Biochemist: The target is imidazole glycerol phosphate synthase subunit HisH from Scrofimicrobium: MEEILQTSRTPTMKVAVFDYGAGNVHSACHAIERAGATAILTHDAGIVAHAEAVLVPGVGAFGYVMDRFKSRGGPELVRMCLTENKPVLGICVGMQIFFEESTEKGVHSGLGILSGIVEELPAHKLPHMGWSHVQSAPESRMFTGIGDERFYFVHSYGRLAQPAVLNLAREDTVLVAEAQYSQAFIAAVESGPLWATQFHPEKSGHAGLKLLKNWLAAAGKENE

The starting nanobody is: QVQLVESGGGVVQAGGSLRLSCAASGSISGIAVMAWYRQAPGNVRRLVAAIEVGSGETNYEDSVRGRFTISRDNAENTVSLQMNSLKPEDTAIYYCNVLQVLGSAYAFRNSWGQGTQVTVSS

All structures and binding effects here are predicted by computation rather than measured.

Numbering each chain sequentially, what do L102→M and S111→N in the binder's CDR3 loop do?

Structural biologist: They are predicted to be neutral. L102 rests against target T173, whereas methionine only grazes target E139. Asparagine loses serine's hydrogen bond to target E171, so neither original contact seems essential. The starting design remains the incumbent, the best so far and the basis for the next mutant.

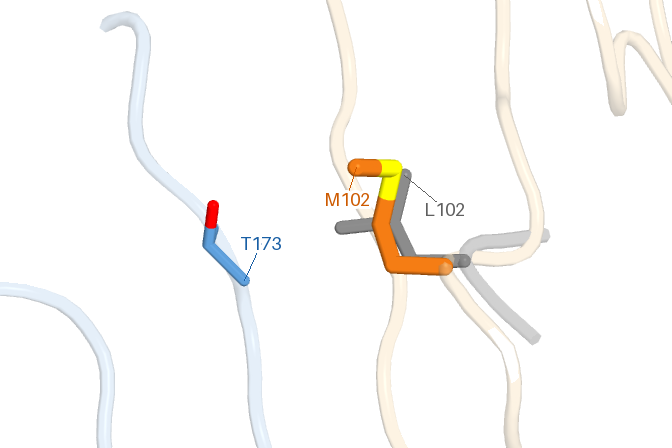
L102→M beside target T173, with the old side chain gray, the new one orange and target residues blue. In every panel, a dashed line is a polar contact in that particular model; the text counts only contacts that most of the models share.

Biochemist: What about S104→R and R109→S, also in CDR3?

Structural biologist: This mutant ranks worse. S104 lightly touches target A137 and P138, and R109 skims target E171, D172 and T173. The mutant cannot be placed reliably on the target, and those faint contacts don't explain why.

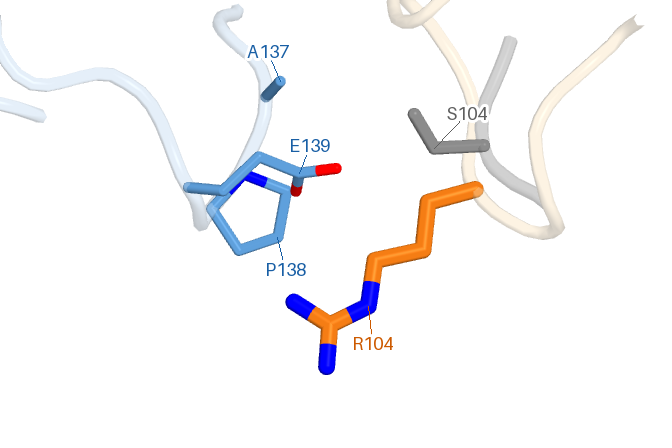
S104→R near target A137, P138 and E139.

Biochemist: And Y106→T with F108→Y, in the same loop?

Structural biologist: Predicted binding is reduced. Y106 lies against target Q135, S136, A137, V176 and E178, and F108 against target A164 and V176. Their backbones hydrogen-bond to a target strand at V176 and V174, respectively. The mutant has no dependable pose. Threonine may be too small for its patch, though either substitution could be responsible.

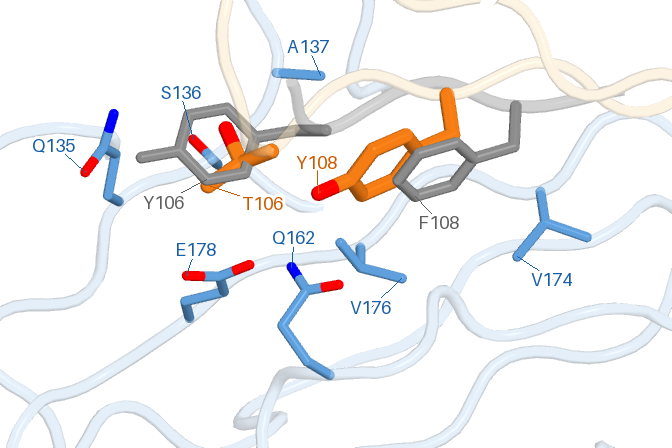
Y106→T and F108→Y with target residues including Q135, A137, V174 and V176.

Biochemist: How do L99→F and Y106→E fare?

Structural biologist: They rank far worse, and the binder's placement is uncertain. L99, in CDR3, normally meets target L166. Phenylalanine might crowd that contact, while glutamate would bring a negative charge close to target E178.

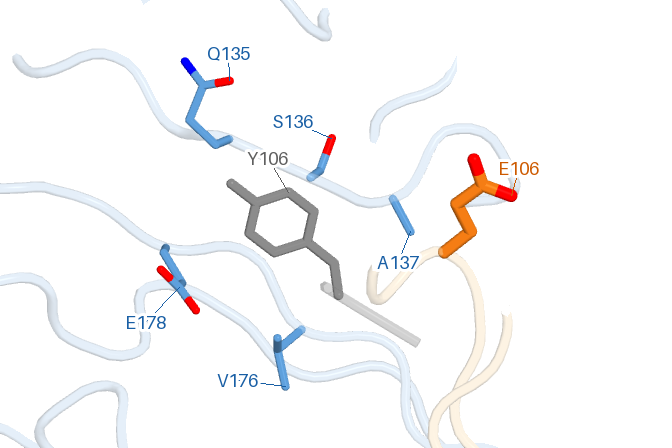
Y106→E laid onto the earlier design's pose, near target Q135, S136, A137, V176 and E178.

Biochemist: What happens with Y106→L and R109→K?

Structural biologist: The mutant comes out ahead in the prediction and becomes the incumbent. Leucine keeps all of tyrosine's packing partners and the backbone bond to target V176. Lysine forms a salt bridge with target E171, which arginine only brushed. Either could account for the gain, but this patch apparently needs no aromatic ring.

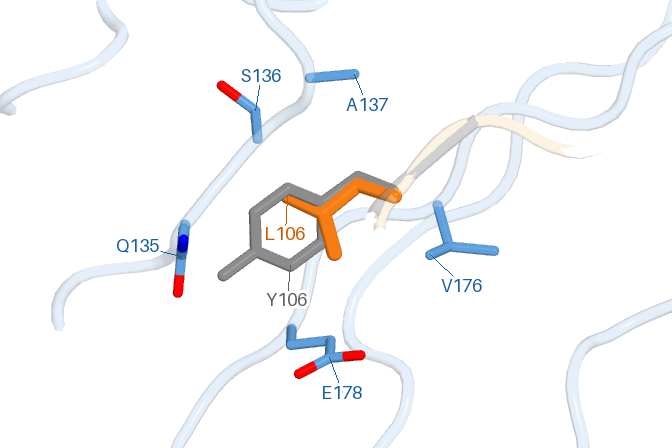
Y106→L against target Q135, S136, A137, V176 and E178.

Biochemist: And N97→V with N110→Q, near opposite ends of CDR3?

Structural biologist: Predicted binding is improved, and both are carried forward. Valine packs against target L166, which N97 hardly reached, plausibly giving it a better hydrophobic partner. The longer glutamine keeps the hydrogen bond to the target backbone at N167 and adds one at R170. Target E171 also trades its hydrogen bond with binder S111 for one with the backbone of binder W112.

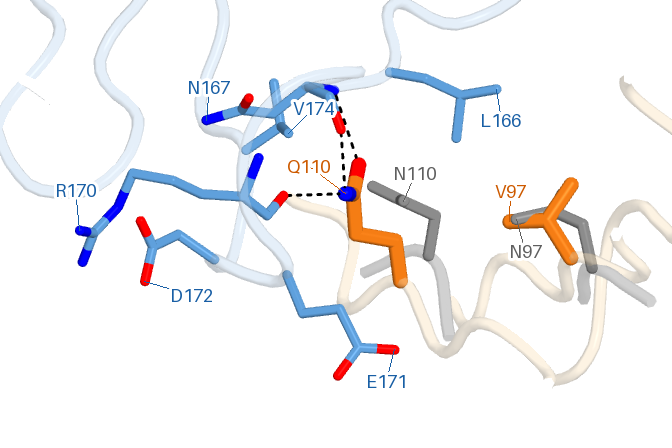
N110→Q and N97→V with target residues including L166, N167, R170 and E171.

Biochemist: What do S104→P and A107→E do?

Structural biologist: They are predicted to be strongly deleterious. Both original CDR3 residues lightly touch target A137 and E139, and A107 also borders target V174 and L175. No trustworthy pose emerges. Proline may distort the loop, or glutamate may sit poorly among acidic and hydrophobic neighbors.

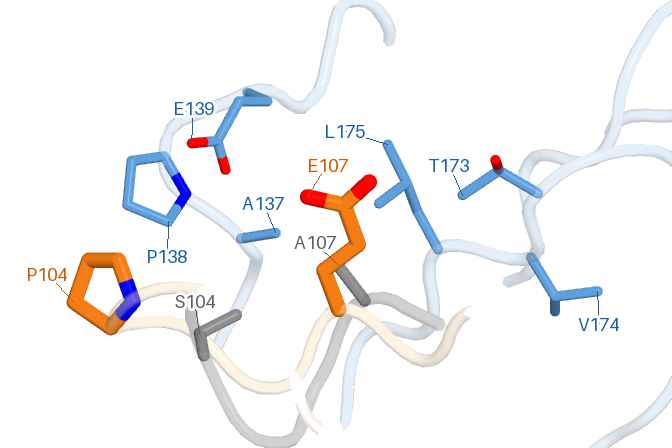
A107→E and S104→P near target residues including A137, E139, V174 and L175.

Biochemist: How about S104→W and L106→K?

Structural biologist: This mutant underperforms in silico. Yet tryptophan covers target S136, A137 and P138, where serine made little contact, and lysine retains leucine's partners while forming a salt bridge with target E178. The contacts don't explain the loss, although stripping water from lysine might cost more than the bridge returns.

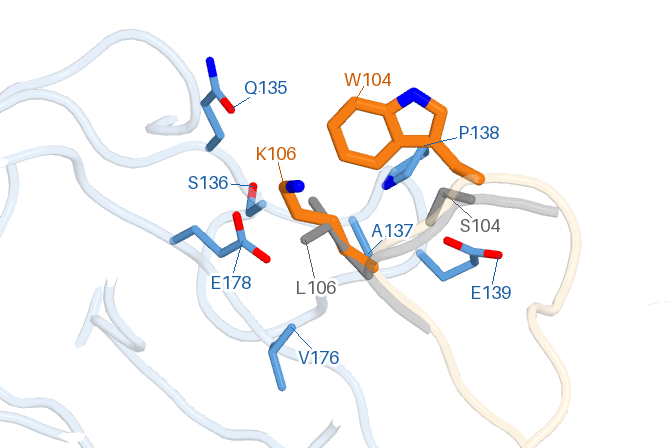
L106→K and S104→W with target residues including S136, P138, V176 and E178.

Biochemist: And L99→I with K109→R?

Structural biologist: Predicted binding is essentially unchanged, so the incumbent stays. Isoleucine keeps the contact with target L166 and adds A164. At binder position 109, either residue merely grazes target T173. Lysine's earlier salt bridge is already absent from the incumbent, suggesting it is dispensable.

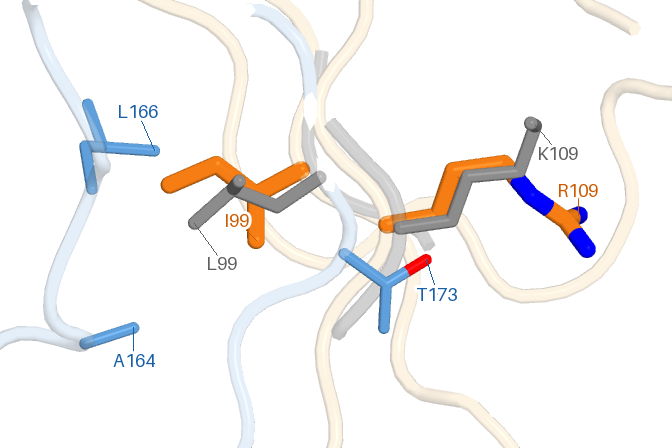
L99→I and K109→R near target A164, L166 and T173.

Biochemist: What comes of V101→E and F108→Y, both in CDR3?

Structural biologist: The mutant outperforms the incumbent in silico and replaces it. Binder position 101 makes no stable target contact before or after. Tyrosine keeps phenylalanine's contact with target A164, adds packing against V165 and V174, and hydrogen-bonds to the V165 backbone. In the binder framework, Y37 gains target S115, W112 gains target L166, and R46 forms a salt bridge with target E100. Binder Q110 meanwhile loses target L166.

Tyrosine's hydroxyl is a plausible cause, but its effect isn't isolated. The result does suggest that threonine was the liability when F108→Y accompanied Y106→T.

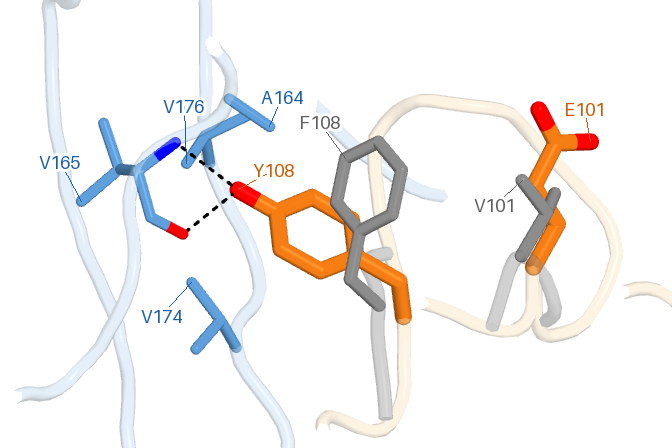
F108→Y and V101→E with target A164, V165, V174 and V176.

Biochemist: What about L102→N and L106→Q?

Structural biologist: They come out far behind in the prediction. Binder position 102 still only skims target E139 and T173. Glutamine hydrogen-bonds to the target backbone at Q135 and V176, but gives up leucine's packing against Q135 and E178. Binder Y108 also loses its bond to target V165. The new polar contacts apparently fail to compensate.

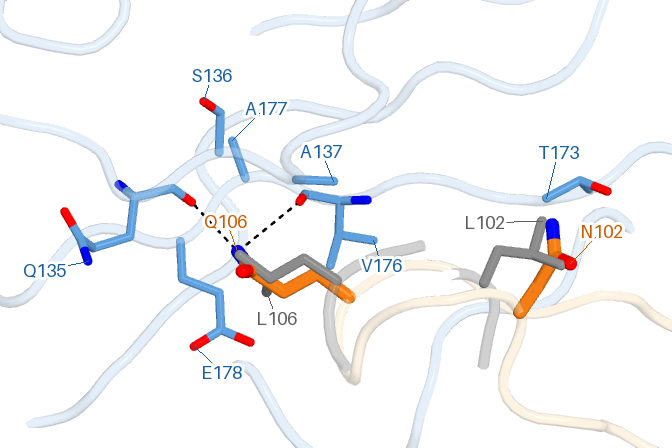
L106→Q and L102→N with target residues including Q135, T173, V176 and E178.

Biochemist: And Y108→W with Q110→N?

Structural biologist: Predicted binding is greatly reduced. Tryptophan loses tyrosine's packing against target V165 and V174 and its hydrogen bond to V165. The shorter asparagine meets target L166 and still bonds to N167, but no longer to R170. Losing these bonds to the target backbone may matter, as may the accompanying loss of contacts by binder Y37 and R46.

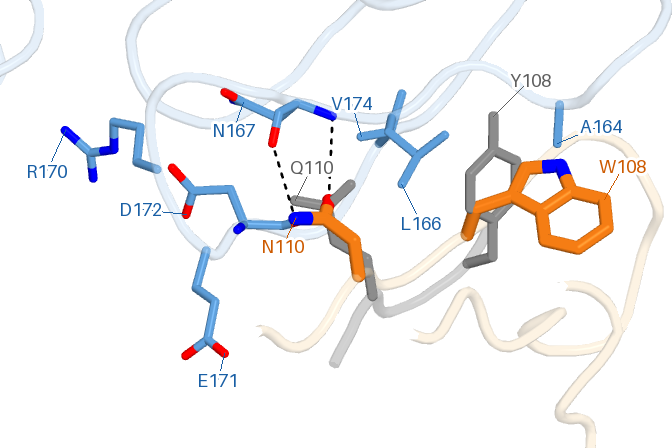
Q110→N and Y108→W near target residues including A164, L166, N167 and R170.

Biochemist: How do L106→V and Y108→K compare?

Structural biologist: They rank far worse. Valine no longer reaches target Q135 and S136, and lysine keeps only target A164 among tyrosine's packing partners. Both backbone bonds to the target strand survive, which suggests that strand pairing needs support from well-fitted side chains.

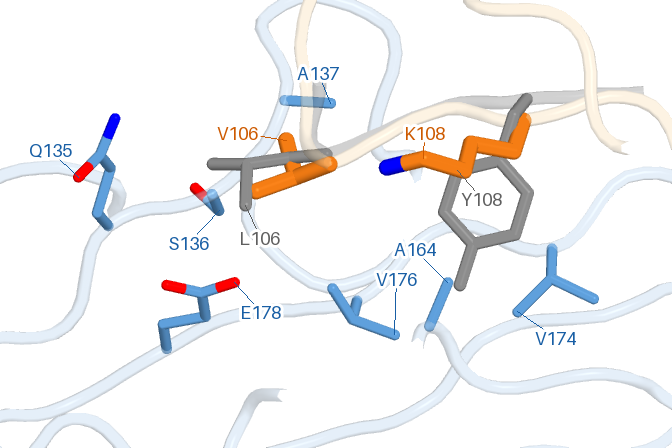
L106→V and Y108→K with target residues including Q135, S136, A164, V174 and V176.

Biochemist: What about S104→M and L106→F?

Structural biologist: The pair is predicted to be strongly deleterious. Methionine settles against target E139, which serine only brushed, and phenylalanine retains leucine's partners, so local contacts don't explain it. Farther away, binder R46 loses its salt bridges to target E100 and E101, and binder Y37 loses target S115. The bulkier loop might shift the framework.

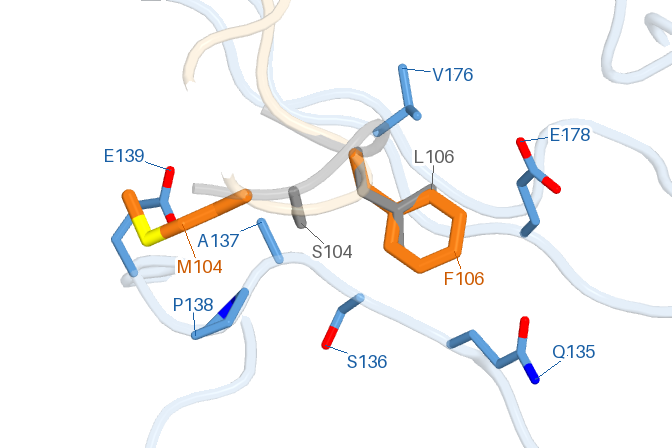
L106→F and S104→M near target residues including A137, E139, V176 and E178.

Biochemist: Which design is best overall?

Structural biologist: The one carrying N97→V, V101→E, Y106→L, F108→Y, R109→K and N110→Q. It ranks far better than the start and has a confidently predicted interface: QVQLVESGGGVVQAGGSLRLSCAASGSISGIAVMAWYRQAPGNVRRLVAAIEVGSGETNYEDSVRGRFTISRDNAENTVSLQMNSLKPEDTAIYYCVVLQELGSALAYKQSWGQGTQVTVSS

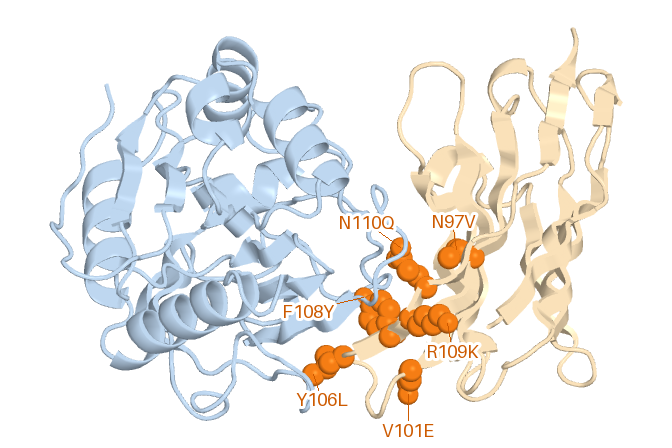
The final complex, with the target pale blue, the binder pale orange and side chains that differ from the start as orange spheres.

Biochemist: So what does this target want from a binder?

Structural biologist: The predictions favor a CDR3 whose backbone pairs with target V174 and V176. At binder position 106 they favor leucine, spanning target Q135 to A137, V176 and E178. They also favor tyrosine at 108 and glutamine at 110, whose side chains bond to the target's loop backbone at V165, N167 and R170. Hydrophobic binder residues V97, L99, Y37 and W112 gather around target L166, while binder R46 supplies a positive charge for target E100 and E101.

Substitutions come in pairs here, so individual blame is tentative. Still, the predictions disfavor mutants that put smaller, polar, charged or aromatic residues at binder position 106 in place of leucine, or tryptophan or lysine at 108. They also favor leaving binder S104 and A107 small, even where a larger side chain offers extra contact.